Varying an antibody Fv against a putative secreted protein

The target is a putative secreted protein from Enterobacteriaceae: MAIAFRIIAGRDDQSVALLAWPIAWGETGVMSFMIDQQDRVYQANLGEESAAKAQEITRFTPDADAGWQVAEP

The starting Fv, numbered sequentially along each chain, is: VH: QITLKESGPTLVKPTQTLTLTCTFSGFPLTTASVLVSWIRQPPGKALEWLALITAPDMYSNNPSLKSRLTVTKDTSKNQVVLTMTNMDPVDTATYYCARTSIRGDFSYWGQGTLVTVSS VL: DIQMTQSPSSLSTSVGDRVTITCRASQGISNRLAWYQQKPGKAPKLLIYEASSLESGVASRFSGSGSGTDFTFTISSLQPEDVATYFCQQYDSNPWTFGQGTKLEIK

Modelled complex:
């Protein structure tokens, strides 16, 4: 899956996570991903506006109400 | 101990396709938090990040080169392969593969291989 | 793309001197900056990550500081083996980008 990515703050200020989203939602992929330093992978379908939504995410808070779910390793 | 080593041709002609293989040991490419990247350095110039790939089928290419780059992996062989189409003399560089964490800093590098693009 | 601008491009100084190299990002990158040492014919070696954290096995005379857009790399007392080119790198967002390098020589 072809992705774009950013490094964001982790759950605490001393950690980081990788935020990945599809380059072309619906064509190169559907799911966006958050990956923490302990190799925990979360996924969400952010829709056609995935890139715009990804640009607003600055911290790893994989909120189930926002559609984030654990992805199996 | 973690090692990476680049292999492939050292001389290509303009318009040809370059294929480089990164063979690594001391870690498997089986976790999403471990990434392998390709980076190049033209003689006397800055490093340029080319692409990364990780254990899921996720990969990212430098947007300035994305149509020319393909990165693939064979986790059973501990290999990552870079393919770069339509080579030009300006692509003459030392090509490195490197392992990074999700932080994006490169703590482990291969020795590099110089690829010269010339008639 | 986030441009990384280093200063100076080259530096010649004496053994024992304090060396300071700066790196500026074209936009905020928080602390997502690394410093590398590269000797001729060799791959880069990671010295500093997260702007100020020393990589394991790296001499304590190397240090880094800064956040946001302005970063500083320091060698507290230059040693002969420190002759190299030094690069910064941002890893905040793709594409990851490097500074043009600072060539450090001994007078």
């Amino acid at each position: 899956m072809a992705i774009a990515f950013r490094i964001i703050a982790g759950r605490d200020d001393q950690s980081v996570a990788l935020l990945a989203w599809p380059i072309a939602w619906g064509e190169t992929g559907v799911m966006s991903f958050m990956i923490d330093q302990q190799d925990r992978v979360y996924q969400a379908n952010l829709g056609e506006e995935s890139a715009a939504k990804a640009q607003e995410i600055t911290r790893f808070t994989p909120d189930a109400d926002a559609g984030w779910q654990v992805a199996e390793p | 101990q973690i090692t990476l080593k680049e292999s492939g041709p050292t001389l290509v002609k303009p318009t040809q396709t370059l294929t480089l293989t990164c063979t690594f040991s001391g870690f498997p490419l089986t976790t999403a938090s471990v990434l392998v990247s390709w980076i190049r350095q033209p003689p006397g110039k800055a490093l340029e990040w080319l692409a990364l790939i990780t254990a899921p089928d996720m990969y990212s290419n430098n947007p300035s080169l994305k149509s020319r780059l393909t990165v693939t992996k064979d986790t059973s062989k501990n290999q990552v392969v870079l393919t770069m189409t339509n080579m030009d003399p300006v692509d003459t560089a030392t090509y490195y593969c490197a392992r990074t964490s999700i932080r994006g800093d490169f703590s482990y590098w291969g020795q590099g291989t110089l690829v010269t693009v010339s008639s | 793309d986030i441009q990384m601008t280093q200063s100076p491009s080259s530096l010649s100084t004496s053994v024992g001197d304090r060396v300071t190299i700066t790196c500026r990002a074209s936009q905020g990158i928080s602390n997502r900056l690394a410093w590398y040492q590269q000797k001729p014919g060799k791959a880069p070696k990671l010295l500093i990550y997260e702007a100020s954290s020393l990589e394991s096995g790296v001499a304590s005379r190397f240090s880094g500081s800064g956040s946001g857009t302005d970063f500083t790399f320091t060698i507290s007392s230059l040693q002969p083996e420190d002759v190299a080119t030094y690069f910064c790198q941002q890893y905040d967002s793709n594409p990851w980008t490097f500074g043009q390098g600072t060539k450090l020589e001994i007078k």

All structures and binding effects here are predicted by computation rather than measured.

How does the VH A32Y/S33V variant stack up against the starting design? Far behind it in predicted binding. Originally, VH A32 rests against target I35, and both residues hydrogen-bond to target D39. The variant cannot be placed reliably; added bulk or the lost serine hydroxyl may be responsible. The start remains the working design.

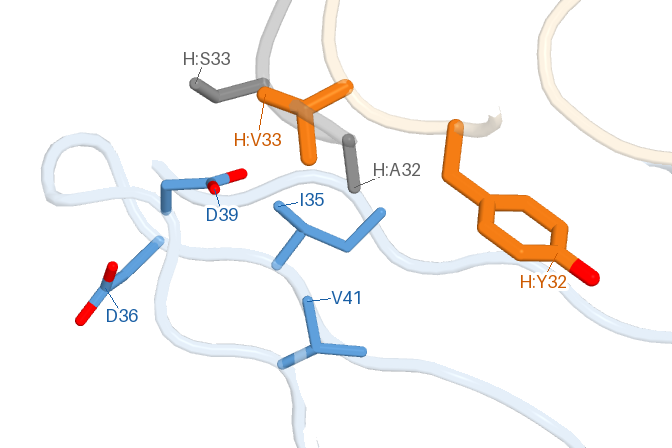
VH A32Y/S33V is overlaid on the earlier pose, with old side chains gray, new ones orange, and target I35, D36, D39 and V41 blue. Here and below, any dashes link polar atoms that lie close in one sampled model; the description keeps to bonds found in a majority of the models.

Does VH P56I/M58L improve recognition of the target? Yes, predicted recognition improves, and this becomes the working design. VH I56 grazes target F33, I35 and V41, where proline had no steady contact, while VH L58 keeps target I3 and F33 and adds M1. Fuller hydrophobic coverage probably helps, though neither mutation can be credited alone.

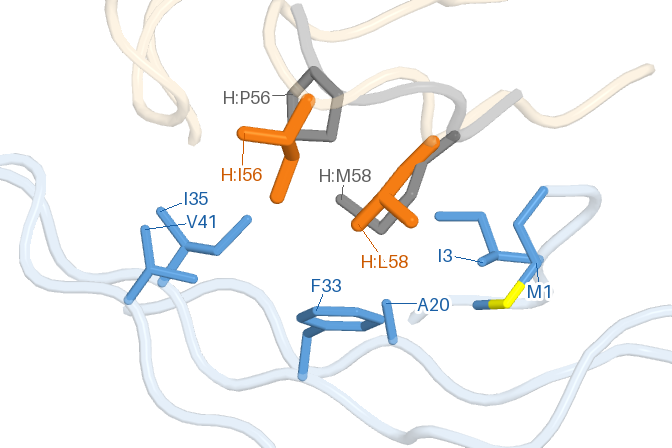
VH P56I/M58L is shown with target M1, I3, F33, I35 and V41.

Would VH T31K/T54I outcompete the working design? No, it is predicted to lose badly. VH I54 newly reaches target I3 and I35, but VH K31 and A32 lose target D39, VH A32 also leaves target I35, and VH S33 leaves target Q37. The new hydrophobic contact seems to come at the cost of displacing CDR-H1.

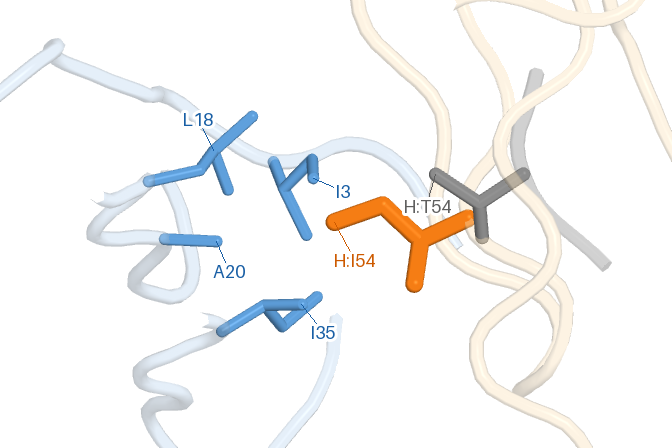
VH T54I is shown with target I3, L18, A20 and I35.

Would VH S33E with VL S93I hurt how this binder sticks? Yes, it is predicted to hurt severely. VH S33 ordinarily meets target Q37 and D39, and VL S93 meets target R6. Glutamate beside target D39 could be repelled, but with paired mutations and no dependable structure, that is only an inference.

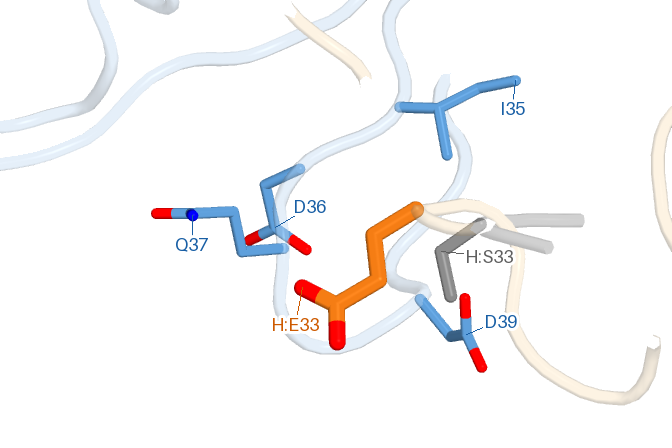
VH S33E is shown with target I35, D36, Q37 and D39.

How does VH I102L compare with the working design? Roughly level in predicted binding, so it is not kept. In CDR-H3, leucine retains target A17, I35, D36 and Q37 but drops L18, and VH R103 leaves target V16. A similarly sized aliphatic residue apparently serves as well.

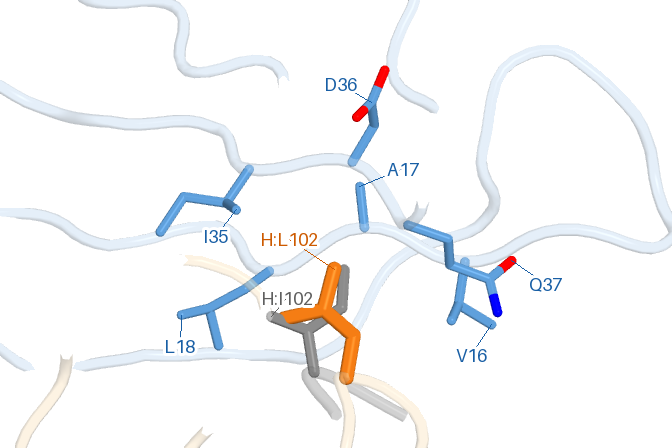
VH I102L is shown with target V16 to L18 and I35 to Q37.

Does VH I102Y confer better recognition? No, predicted recognition worsens sharply. Isoleucine nestles against target A17, L18, I35, D36 and Q37, whereas the tyrosine variant finds no convincing placement. Since leucine is tolerated, the ring is probably too large or too polar at its tip.

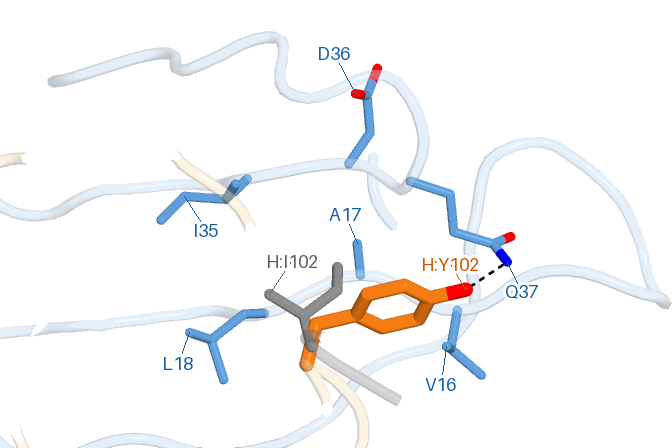
VH I102Y is shown with target V16 to L18 and I35 to Q37.

Would VH Y59H outcompete the working design for the target? No, it is expected to lose. In CDR-H2, histidine preserves the backbone hydrogen bonds to target M1 and I3 and the contact with M1 and A2. These unchanged contacts do not explain the decline, though a smaller ring may cover them less well.

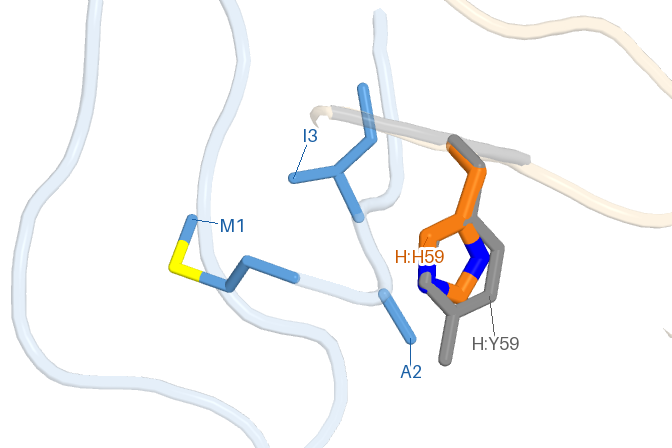
VH Y59H is shown with target M1, A2 and I3.

Would VH A32K hurt binding? No, little effect is predicted, and alanine stays. Lysine keeps the backbone hydrogen bond to target D39 and trades contact with target I35 for D39 and V41. Neighboring VH T31 and S33 lose packing against target D39 while hydrophobic contacts form elsewhere, so the changes may cancel.

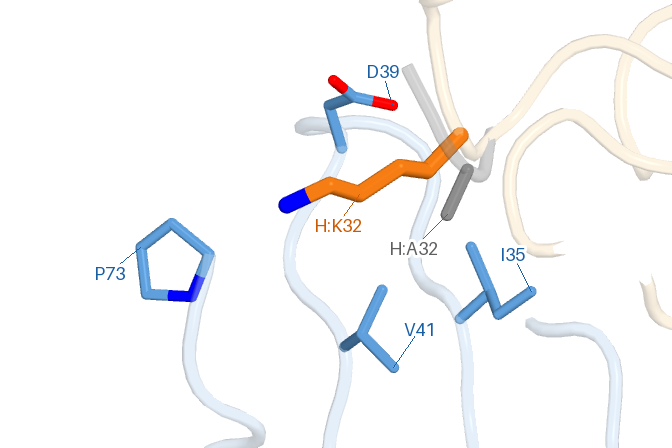
VH A32K is shown with target I35, D39, V41 and P73.

Where does VL R32M/N94F stand against the working design? Far behind it, by prediction. Beforehand, VL R32 in CDR-L1 lies against target I7 and I8, and VL N94 in CDR-L3 against target F5. The variant has no trustworthy modelled arrangement, so the cause is unresolved, but hydrophobic neighbors evidently do not guarantee that hydrophobic mutations help.

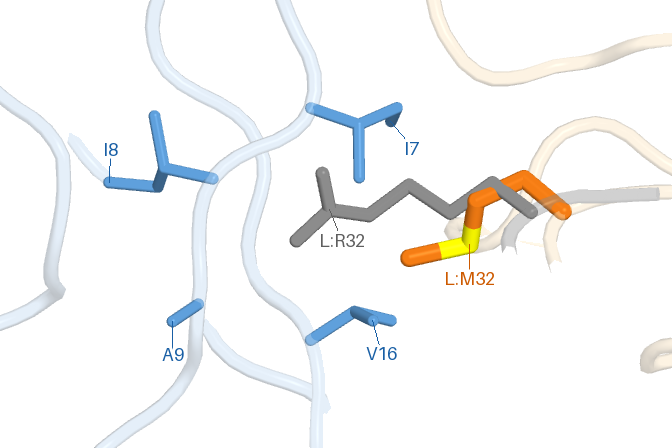
VL R32M is shown with target I7, I8, A9 and V16.

Is the target better recognized with VH Y59Q? No, computed recognition worsens. Glutamine maintains the backbone bonds to target M1 and I3 but gives up tyrosine's packing against M1 and A2. Together with the histidine result, this suggests that the broad ring adds something beyond backbone pairing.

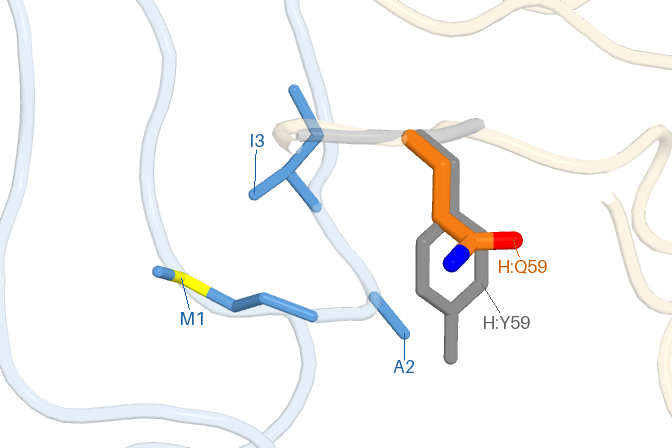
VH Y59Q is shown with target M1, A2 and I3.

Would VH T31K alone outcompete the working design? Yes, it is predicted to, and it is carried forward. Like threonine, lysine touches target D39, now with a complementary charge that plausibly helps, and VH S33 gains a hydrogen bond to that aspartate. This points to VH T54I as the damaging addition in the earlier pair.

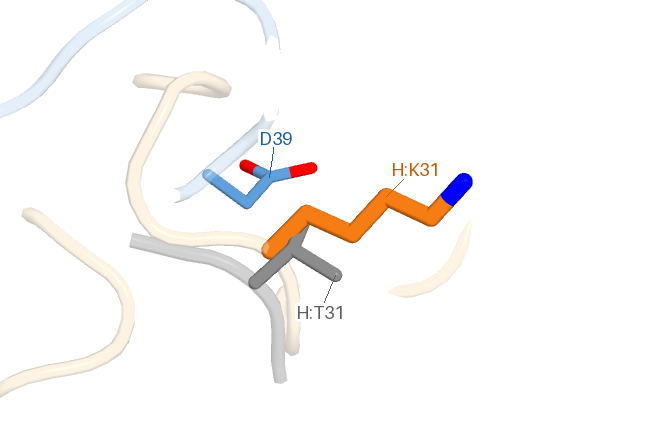
VH T31K is shown with target D39.

Would VH S60V loosen the binder's hold? Yes, a large loss is predicted. Valine still touches target I3 and F5 but lacks the hydroxyl that bonds to the I3 backbone. Nearby, VH D57 and L58 both let go of target M1, suggesting that serine helps align CDR-H2 with this strand.

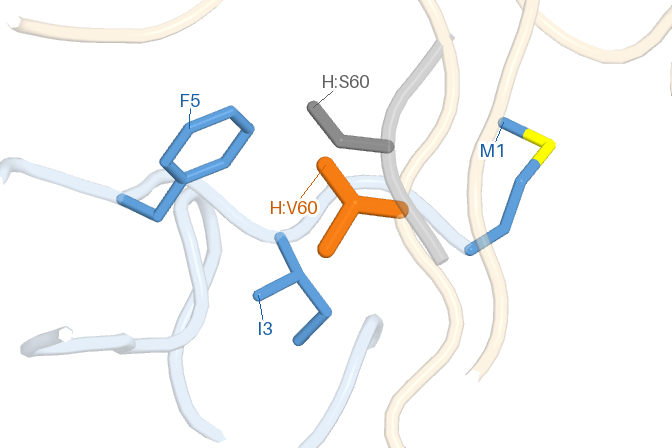
VH S60V is shown with target M1, I3 and F5.

How does VH F106D stack up on binding? It is predicted to come out ahead, and becomes the working design. Neither side chain at this CDR-H3 position steadily touches the target, so the benefit is presumably indirect. Elsewhere, VH L35 gains contact with target L18, VH I56 with target V41, and VL R32 hydrogen-bonds to the backbone of target I8.

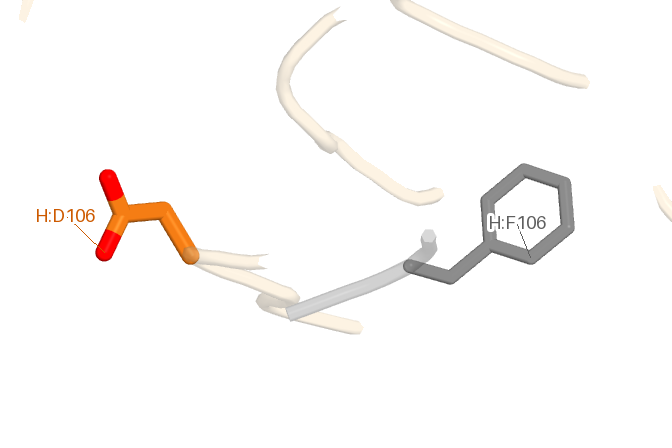
VH F106D is shown with the old binder overlaid on the new pose and no target residue close enough to draw.

Does VH R103N improve recognition? No, predicted recognition is essentially unaffected, and arginine stays. Either residue touches target V16 from CDR-H3, although VL R32 loses its packing against target I8 in the variant. The positive charge at VH 103 appears dispensable.

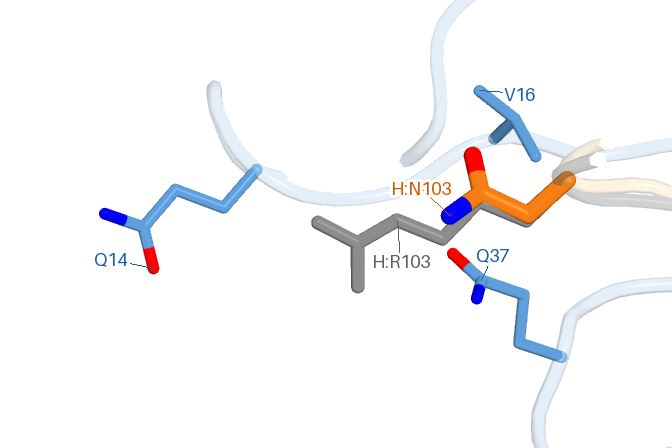
VH R103N is shown with target Q14, V16 and Q37.

Would VL R32Y/D92Y win a competition with the working design? Plausibly not; they are evenly matched in prediction, and the pair is set aside. VL Y32 keeps target I7 but exchanges I8 for V16. VL Y92 adds target R6 and preserves the backbone bond to I7, which needs no particular side chain.

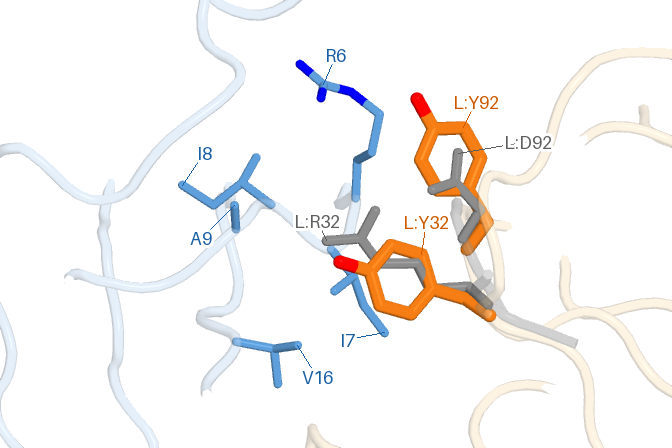
VL R32Y/D92Y is shown with target R6, I7, I8, A9 and V16.

Would VH Y59I with VL W96Y hurt how the binder sticks? Yes, it is predicted to hurt. VL Y96 still meets target F5, but VH I59 only skims target M1 and I3, losing its backbone bonds, and VH D57 and L58 lose target M1. Disrupted strand pairing is a likely cause, although the VL mutation may contribute.

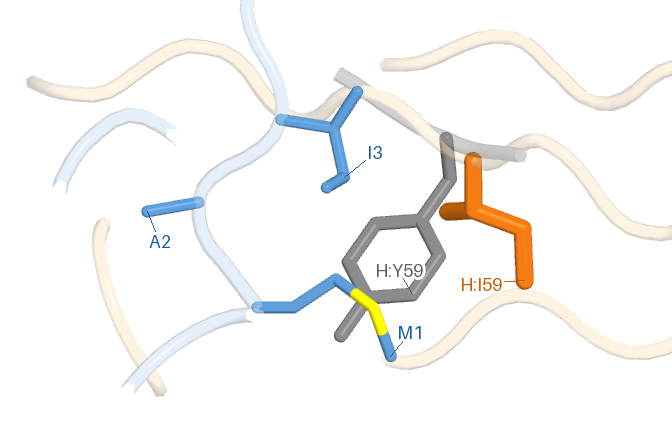
VH Y59I is shown with target M1, A2 and I3.

How does VL S93Q fare against the working design? About level in modelled binding, so serine stays. Both residues lie against target R6, and the other contacts hold. There seems to be room for a longer polar side chain, but no reward for it.

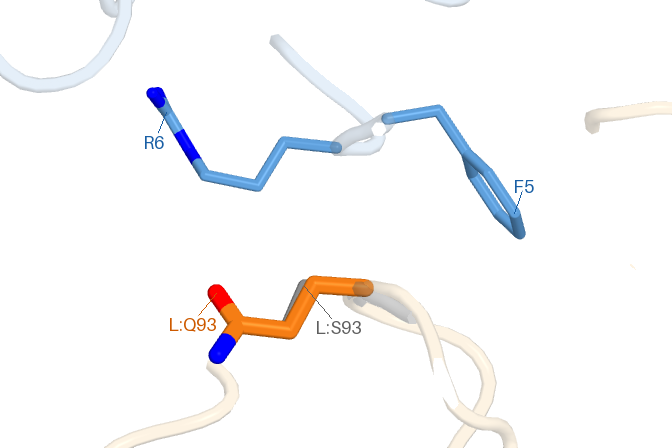
VL S93Q is shown with target F5 and R6.

Does VL Y91N confer improved recognition? No, predicted recognition is about the same, and the mutation is not adopted. Tyrosine and asparagine each only brush target I7, so this CDR-L3 side chain probably contributes little directly.

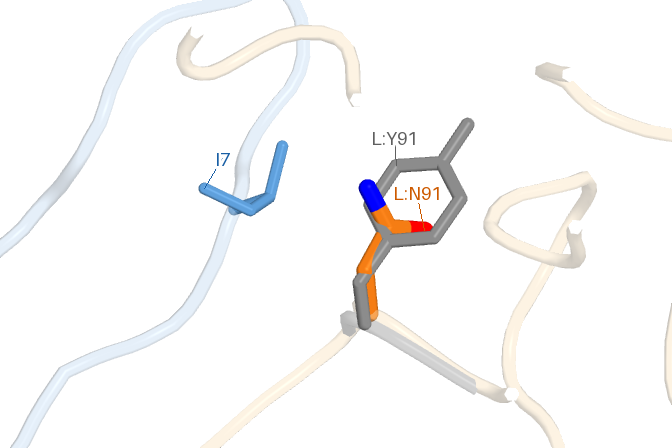
VL Y91N is shown with target I7.

The best design overall carries VH T31K/P56I/M58L/F106D with VL unchanged. Its interface is confidently modelled, and it is predicted to bind far better than the start.

Its sequence is: VH: QITLKESGPTLVKPTQTLTLTCTFSGFPLTKASVLVSWIRQPPGKALEWLALITAIDLYSNNPSLKSRLTVTKDTSKNQVVLTMTNMDPVDTATYYCARTSIRGDDSYWGQGTLVTVSS VL: DIQMTQSPSSLSTSVGDRVTITCRASQGISNRLAWYQQKPGKAPKLLIYEASSLESGVASRFSGSGSGTDFTFTISSLQPEDVATYFCQQYDSNPWTFGQGTKLEIK

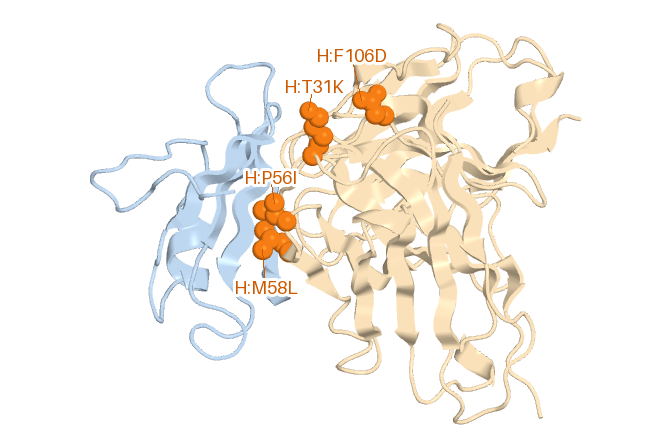
The final complex has the target pale blue, the binder pale orange, and side chains that differ from the start as orange spheres.

The predictions favor a binder that pairs with the backbone of the target's first strand: VH D57, Y59 and S60 bond to target M1 or I3, and VL N94 and D92 to target F5 and I7. Tyrosine is preferred at VH 59 and the small, hydroxyl-bearing serine at VH 60. Hydrophobic side chains surround this pairing, with VH W49, VH L52 and VL W96 against target F5, and the aliphatic pair VH I56 and L58 covering target M1, I3, F33, I35 and V41.

Around target D39, the predictions favor lysine at VH 31 alongside a hydrogen-bonding serine at VH 33. In CDR-H3, they favor isoleucine or leucine at VH 102, and aspartate over phenylalanine at VH 106, away from direct contact. VH 103, VL 91 and VL 93 tolerate the polar replacements tried singly.

They argue against isoleucine at VH 54, valine at VH 60, tyrosine at VH 102 and smaller replacements for VH Y59. VH A32Y/S33V, VH S33E with VL S93I, and VL R32M/N94F are also strongly disfavored, though these are judged only as pairs.